# Reading an antibody interface on a bacterial low-complexity protein

The target is a bacterial low-complexity protein, or possibly one domain of it, and the binder is an antibody Fv. Everything said here about binding comes from computed structures and outcomes, with nothing measured.

Target: MSQNCPGCNLQGVDLGEASLMRANLAGANLSNAKLTRANLKWANLKGANLTGADLSGANLAGADLAGANLERANLTGANLEQTNLRGATIDGAIGLDLEKAIR

Starting design: VH: DVQLQQSGAELVRPGASVKLSCKASGYTFTDYAMHWVKQTPVHGLEWIGAIYPALDIAAYSQKFKGKATKTADKSSSTAYMELRSLTSEDSAVYYCTINDYKDPTLDYWGQGTLVTVSS VL: DIVMTQSPKSMSMSVGERVTLSCKASENIGNALSWYQQKPEQSPKLLIYGASNRFTGVPDRFTGSGSATDFTLTLSSVQAEDLADYYCGQNYKQPITFGAGTKLELK

Structure prediction before any mutation:
Amino acid sequence: MSQNCPGCNLQGVDLGEASLMRANLAGANLSNAKLTRANLKWANLKGANLTGADLSGANLAGADLAGANLERANLTGANLEQTNLRGATIDGAIGLDLEKAIR
Amino acid sequence: DVQLQQSGAELVRPGASVKLSCKASGYTFTDYAMHWVKQTPVHGLEWIGAIYPALDIAAYSQKFKGKATKTADKSSSTAYMELRSLTSEDSAVYYCTINDYKDPTLDYWGQGTLVTVSS
Amino acid sequence: DIVMTQSPKSMSMSVGERVTLSCKASENIGNALSWYQQKPEQSPKLLIYGASNRFTGVPDRFTGSGSATDFTLTLSSVQAEDLADYYCGQNYKQPITFGAGTKLELK
Repeated sequence: MSQNCPGCNLQGVDLGEASLMRANLAGANLSNAKLTRANLKWANLKGANLTGADLSGANLAGADLAGANLERANLTGANLEQTNLRGATIDGAIGLDLEKAIR
Repeated sequence: DVQLQQSGAELVRPGASVKLSCKASGYTFTDYAMHWVKQTPVHGLEWIGAIYPALDIAAYSQKFKGKATKTADKSSSTAYMELRSLTSEDSAVYYCTINDYKDPTLDYWGQGTLVTVSS
Repeated sequence: DIVMTQSPKSMSMSVGERVTLSCKASENIGNALSWYQQKPEQSPKLLIYGASNRFTGVPDRFTGSGSATDFTLTLSSVQAEDLADYYCGQNYKQPITFGAGTKLELK
């Protein structure tokens, strides 16, 4: 199965606990989306708008968030192991632990 | 022209299941999200959930997670919703409705499917 | 969940009167509000999206306004074909929620 939704407007969607491993969400609008405990391992989120998104407990290991907007996102408990955050905007993000991320 | 053609009315007994369909035409099926909405005189319009064909994934209202299962068949441009363990509380008109992935507004609605659960 | 509160519950009007319907959101939803018209035995039809934008084919007498939490739908001169139930709905975040509706009746 292919999960390919680049540029999609998913603003405010409830995808809590969703299985989105390796999904292509480049440039998607996920502002205010609920992605709590979602599996986003290795997902492509380059340039995605995640402003105000709830990513608490999400698995973002190895995900590509280069240039993404994470302003005011909740990342409490999120797994950021090897997550690419180069050029990402993080103002006001909650619970962001950058020690294992790539900047 | 965008059209959402829903399956016909259902008269079912308590405890049974029913599978409703919504056939889409006039647009590229994977460019839209398909939503399901329940309407009763008492509770008005209630969002059940959506399916995102491009992601092959569903979003749920918490109220309906154990009640409804949503699927889509991209090859036939048809969305399905199965309602299980029916009770009189499930008697309603059920609509499919869509949003363009560029705008989350529910722009086009199917004609509705009446489900009547009676003993 | 975002609660949408509509008022009044119903109103009786004469053709040609100006009508204002209210919809209030329990939290700031920006402009992510739509208005729907539903006539008897029909599906809802989109009238207004983004709080103030008329959908294709909607007459100019329908005007949406408001932002954040307080929204209105105004009919400048009610016509007989406008007699229907009117619902607001928010698409700011899921679950998508609707108001209980306003019934517009002929006096």

H: and L: mark heavy- and light-chain residues, numbered sequentially along each chain. Target residues carry no prefix.

The starting design sits on loops near the target's N-terminus. CDR-H2 supplies a largely hydrophobic surface: H:Tyr52 lies against Leu10 and Val13, H:Leu55 against Gln3, Cys5 and Leu25, and H:Ile57 against Leu15 and Leu20. H:Leu55 also forms a backbone hydrogen bond to Gln3, while H:Ala54 touches Cys5 and pairs backbones with Asn4.

In CDR-H3, H:Tyr101 covers Cys5 and Cys8 and pairs backbones with Asn9. In CDR-L3, L:Tyr92 hydrogen-bonds to Asn32 and, through backbone, to Gln11. L:Gln94 rests along Gly12 and Val13, bonding to the backbones of Gly12 and Asp14. This design is our first lead, and each variant is built on and compared with the current lead.

## 1. H:I57T

H:I57T is predicted to be tolerated. Isoleucine nestles against Leu15 and Leu20, whereas the smaller, more polar threonine only grazes these and Ala18 and Ser19. H:Leu55 also loses contact with Leu25. Since the outcome hardly changes, snug contact at H:57 seems dispensable in this setting. The starting design remains the lead.

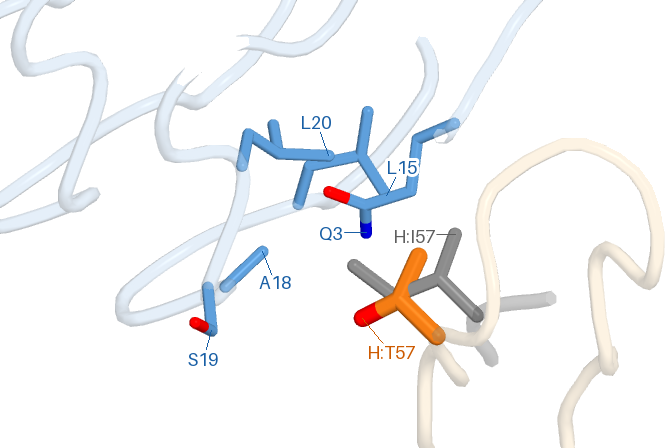
H:I57T near Leu15, Ala18, Ser19 and Leu20, with the old side chain gray, the new one orange and target residues blue. In every panel, a dashed line is a polar contact in that particular model; only those that persist from model to model count as bonds in the text.

## 2. H:L55Q and L:K93Y

Together, H:L55Q and L:K93Y are predicted to be severely damaging. The variant cannot be placed reliably on the target, so we can reason only from the old contacts. H:Leu55 lies against Gln3, Cys5 and Leu25, while L:Lys93 merely brushes Gly12 and Asn32. The leucine has more to lose, but a paired change cannot assign the blame. Neither substitution is kept.

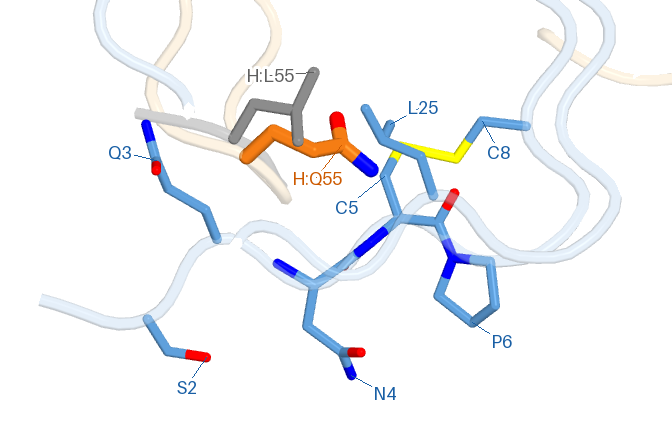
H:L55Q among Gln3, Cys5 and Leu25, with the variant laid onto the earlier design's pose.

## 3. H:D103N and L:Q94A

The modelled interface deteriorates sharply with H:D103N and L:Q94A, and no dependable binding arrangement emerges. H:Asp103, in CDR-H3, only skims Asn9, and asparagine removes its charge. L:Gln94 is more deeply engaged, along Gly12, Val13 and Asp14. Alanine can still make backbone bonds but lacks glutamine's reach and amide group. That is a plausible cause, though the lost charge may also matter. The lead stands.

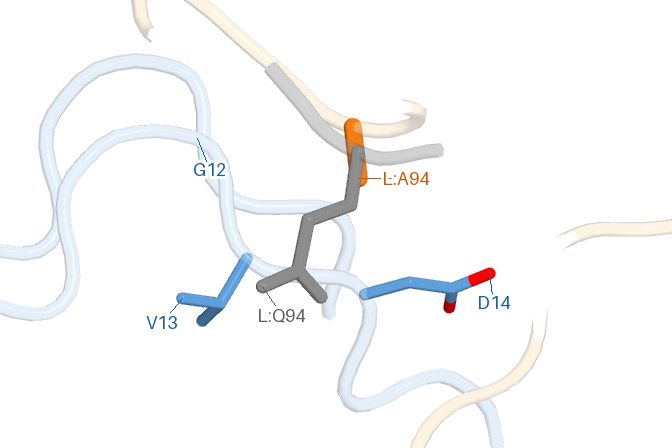
L:Q94A beside Gly12, Val13 and Asp14.

## 4. H:L55Q

On its own, H:L55Q is predicted to destabilize the complex greatly, again leaving its placement uncertain. This substitution is therefore enough to account for variant 2, and L:K93Y remains unjudged. Glutamine replaces a branched hydrocarbon with a polar amide beside Cys5 and Leu25. The likely cost is shedding water from that amide without finding it new hydrogen-bond partners. Leucine stays.

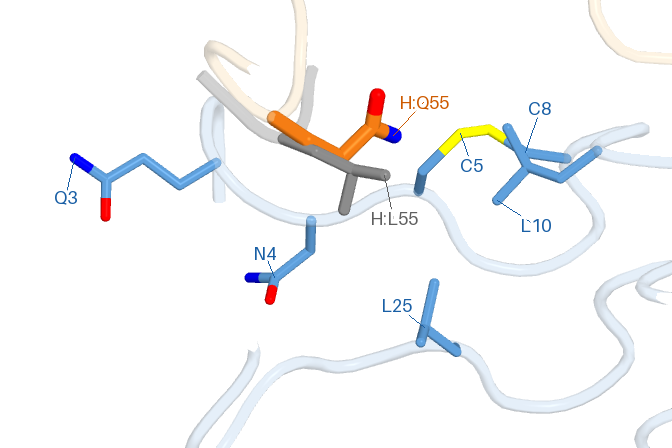
H:L55Q with Gln3, Cys5, Leu10 and Leu25 around it.

## 5. H:L55E and L:Y92E

Combining H:L55E with L:Y92E is predicted to be highly damaging, and the model finds no convincing fit. One glutamate brings charge to the nonpolar patch at Cys5 and Leu25. The other replaces the tyrosine that bonds to Gln11 and Asn32. Burying a carboxylate is generally costlier than burying an amide, so the heavy-chain change could suffice, but the two are not separated. Both are discarded.

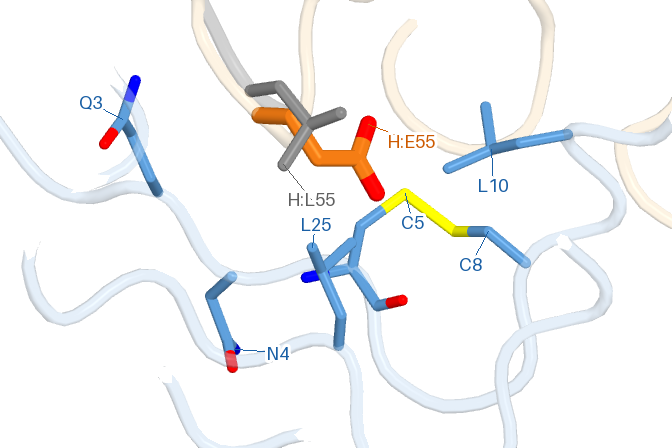
H:L55E near Gln3, Cys5 and Leu25, with the variant laid onto the earlier design's pose.

## 6. H:Y101L and L:A32Y

With H:Y101L and L:A32Y, the modelled interface improves greatly. Leucine at H:101 gives up Cys5 but retains Cys8 and the backbone pairing with Asn9. In CDR-L1, L:Ala32 has no consistent target contact, whereas the new tyrosine reaches Gln11. An aromatic ring offers a broad face for a glutamine side chain, and leucine may fit more comfortably beside Cys8. Either could supply the gain, and both enter the new lead.

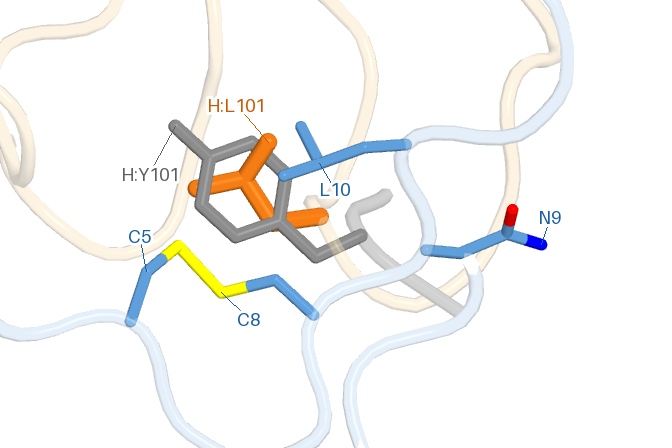
H:Y101L next to Cys5, Cys8, Asn9 and Leu10.

## 7. H:I57V

H:I57V is predicted to be clearly advantageous. Valine, one carbon shorter, keeps Leu15 and releases Leu20, while H:Tyr52 gains contact with Leu15. Trimming this side chain may let its neighbour settle against the target. Threonine is similar in size yet brought no gain, perhaps because of its polarity, although it was tried on an earlier lead. Valine is carried forward.

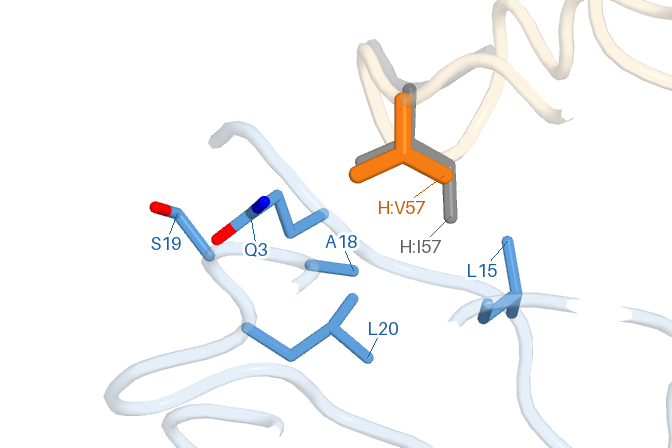
H:I57V facing Leu15, Ala18, Ser19 and Leu20.

## 8. H:L55M and L:Y92R

The pair H:L55M and L:Y92R is predicted to destabilize the complex substantially. In the current lead, H:Leu55 contacts Gln3, Cys5, Leu20 and Leu25. Methionine preserves the backbone bond to Gln3 and lies against Cys5, Leu10 and Leu20, but loses the close fit with Gln3 and Leu25. H:Ala54 also leaves Cys5.

Arginine at L:92 loses the backbone bond to Gln11 and only glances off Gln11, Gly12 and Asn32. A new backbone bond from L:Asn91 to Gln11 evidently does not compensate. Leucine's branched shape may matter as well as its hydrophobicity, but the arginine could equally be responsible. The lead is unchanged.

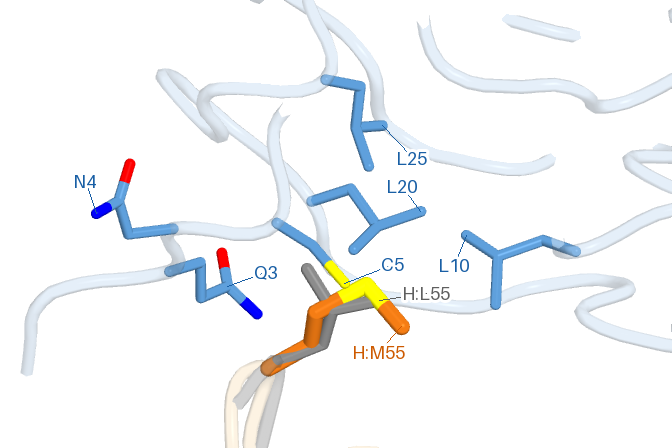
H:L55M amid Gln3, Cys5, Leu10, Leu20 and Leu25.

## 9. H:Y52N and H:L55N

Introducing H:Y52N and H:L55N is predicted to do heavy damage, with no trustworthy placement of the antibody. In the lead, H:Tyr52 covers Leu10 and Leu15, and H:Leu55 covers the adjoining patch including Cys5, Leu20 and Leu25. Short polar asparagines probably leave much of this greasy surface without a suitable partner. Neither is adopted.

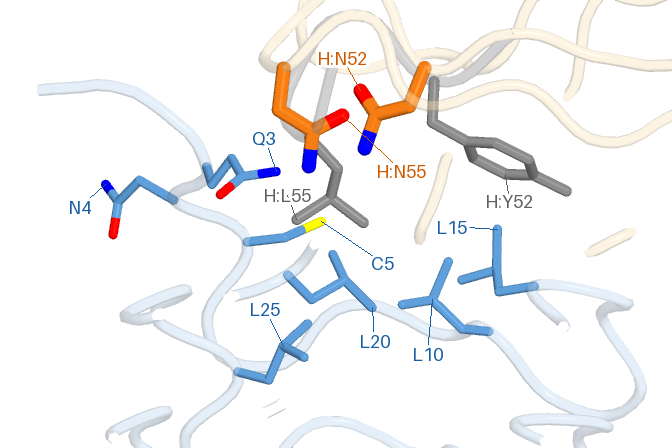
H:Y52N and H:L55N near Cys5, Leu10, Leu15, Leu20 and Leu25, with the variant laid onto the earlier design's pose.

## 10. H:A54S and H:L101Y

Under H:A54S and H:L101Y, the modelled interface deteriorates markedly. Serine maintains the backbone pairing with Asn4 but loses alanine's contact with Cys5. The restored tyrosine regains Cys5 while keeping Cys8 and the bond to Asn9, so contacts alone explain little. The result fits a preference for leucine at H:101, but also a penalty for a hydroxyl at H:54. The lead retains alanine and leucine.

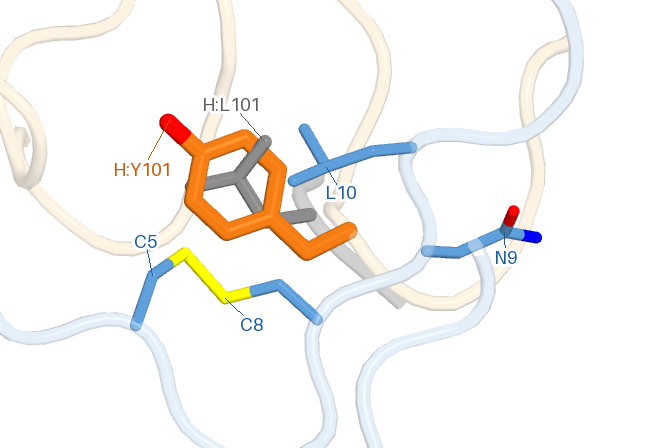
H:L101Y alongside Cys5, Cys8, Asn9 and Leu10.

## 11. H:Y52L and H:D56F

H:Y52L with H:D56F is predicted to be very damaging, and how this variant would sit is unresolved. Leucine is hydrophobic but cannot reproduce the flat ring lying over Leu10 and Leu15. H:Asp56 has no stable target contact, yet exchanging it for a bulky phenylalanine could disturb the shape of CDR-H2. Either explanation is possible, and both substitutions are dropped.

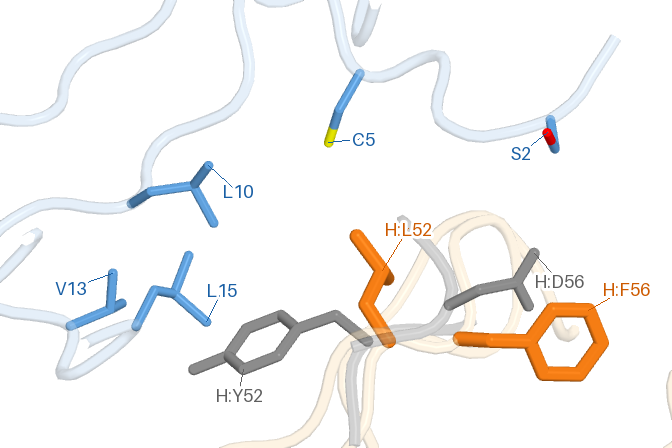
H:Y52L and H:D56F near Leu10, Val13 and Leu15, with the variant laid onto the earlier design's pose.

## 12. H:K102R and H:P104I

In CDR-H3, H:K102R and H:P104I are predicted to stabilize the complex appreciably. Both original residues make only faint contact with Asn9. Arginine keeps the positive charge and stays just as marginal, while isoleucine settles against Asn9. The added contact may help, as may the backbone freedom gained by removing proline, and a contribution from arginine cannot be excluded. Both join the lead.

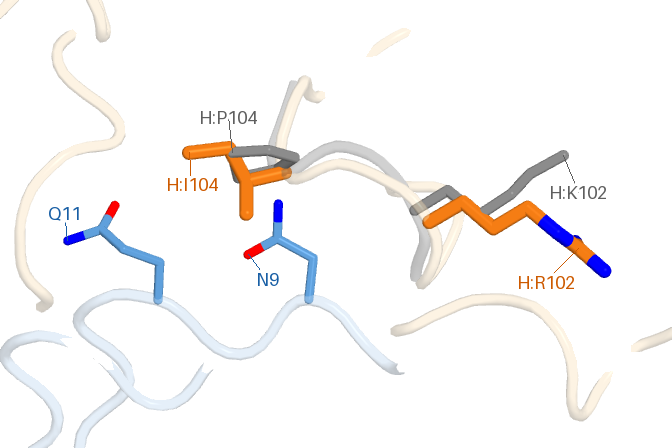
H:K102R and H:P104I beside Asn9 and Gln11.

## 13. H:Y52F

H:Y52F is predicted to be strongly damaging. Phenylalanine retains tyrosine's contacts with Leu10 and Leu15 and adds Val13, so the contacts do not explain the loss. The only chemical difference is the hydroxyl, which shows no hydrogen bond to the target. It might help position the ring or support the antibody's own structure. Tyrosine is retained.

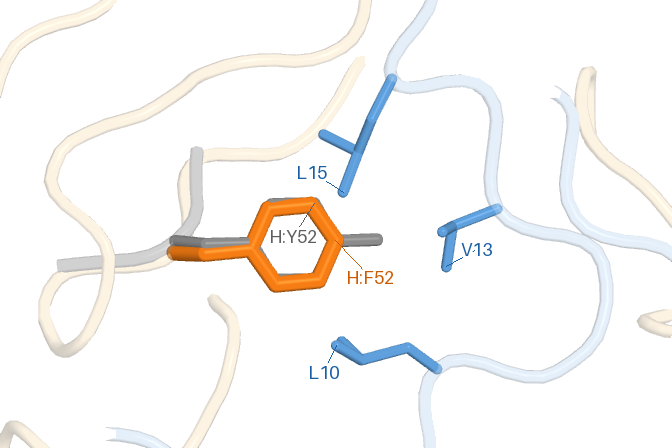
H:Y52F against Leu10, Val13 and Leu15.

## 14. H:I104V

Shortening a side chain with H:I104V is predicted to be tolerated, with essentially no change. Isoleucine's firm contact with Asn9 gives way to light touches on Asn9 and Gln11. Close contact here thus seems unnecessary, which weakens it as the explanation for variant 12. With no gain from valine, the lead keeps isoleucine.

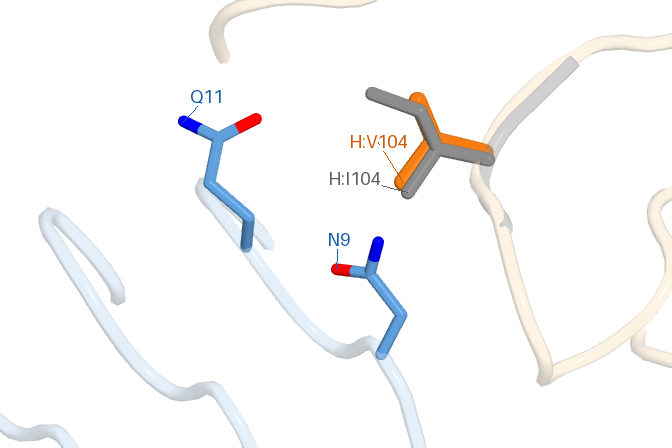
H:I104V close to Asn9 and Gln11.

## 15. H:L55Q and L:Y92S

The modelled interface deteriorates drastically with H:L55Q and L:Y92S, leaving no credible docked arrangement. Glutamine again brings polarity to the patch around Cys5, Leu20 and Leu25. Serine replaces the tyrosine bonded to Gln11 and Asn32, and is probably too short to reach the latter. Since H:L55Q alone was already severely damaging in the predictions, we learn little about L:92. Neither is kept.

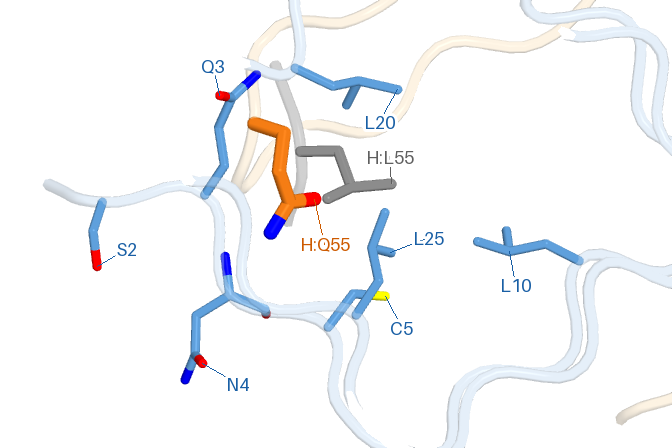
H:L55Q near Gln3, Cys5, Leu20 and Leu25, with the variant laid onto the earlier design's pose.

## What this target wants from a binder

The best design is variant 12, carrying H:I57V, H:Y101L, H:K102R, H:P104I and L:A32Y. Its interface is modelled with confidence and is predicted to be far better than the starting one.

Final design: VH: DVQLQQSGAELVRPGASVKLSCKASGYTFTDYAMHWVKQTPVHGLEWIGAIYPALDVAAYSQKFKGKATKTADKSSSTAYMELRSLTSEDSAVYYCTINDLRDITLDYWGQGTLVTVSS VL: DIVMTQSPKSMSMSVGERVTLSCKASENIGNYLSWYQQKPEQSPKLLIYGASNRFTGVPDRFTGSGSATDFTLTLSSVQAEDLADYYCGQNYKQPITFGAGTKLELK

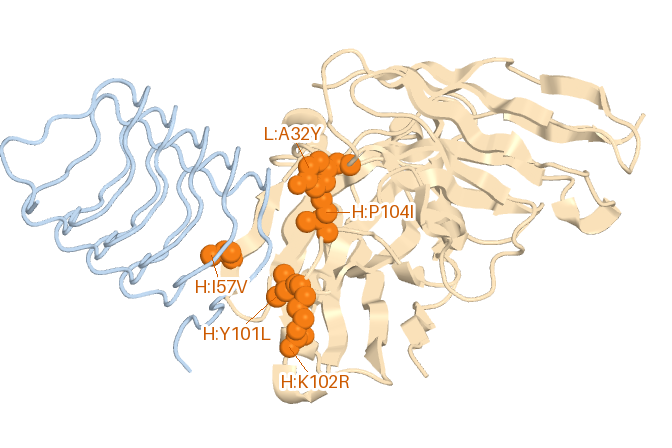
The whole final complex, with the target pale blue, the binder pale orange and side chains that differ from the start as orange spheres.

The predictions favor a closely fitted, largely hydrophobic CDR-H2: tyrosine at H:52 over Leu10 and Leu15, leucine at H:55 against Cys5, Leu20 and Leu25, and compact valine at H:57 beside Leu15. Single substitutions support each of these choices.

They also favor leucine at H:101 beside Cys8 together with tyrosine at L:32 against Gln11, and arginine at H:102 together with isoleucine or valine at H:104. These gains belong to the pairs. Hydrogen bonds involving backbone, from H:Ala54, H:Leu55, H:Leu101, L:Tyr92 and L:Gln94, run along the target from Gln3 to Asp14, and L:Tyr92 also holds Asn32. Keeping H:Ala54, L:Tyr92 and L:Gln94 is prudent, although they were changed only in combinations.

Above all, the predictions argue against polar or charged replacements at H:55 and against removing the hydroxyl of H:Tyr52, even when the resulting contacts look just as good.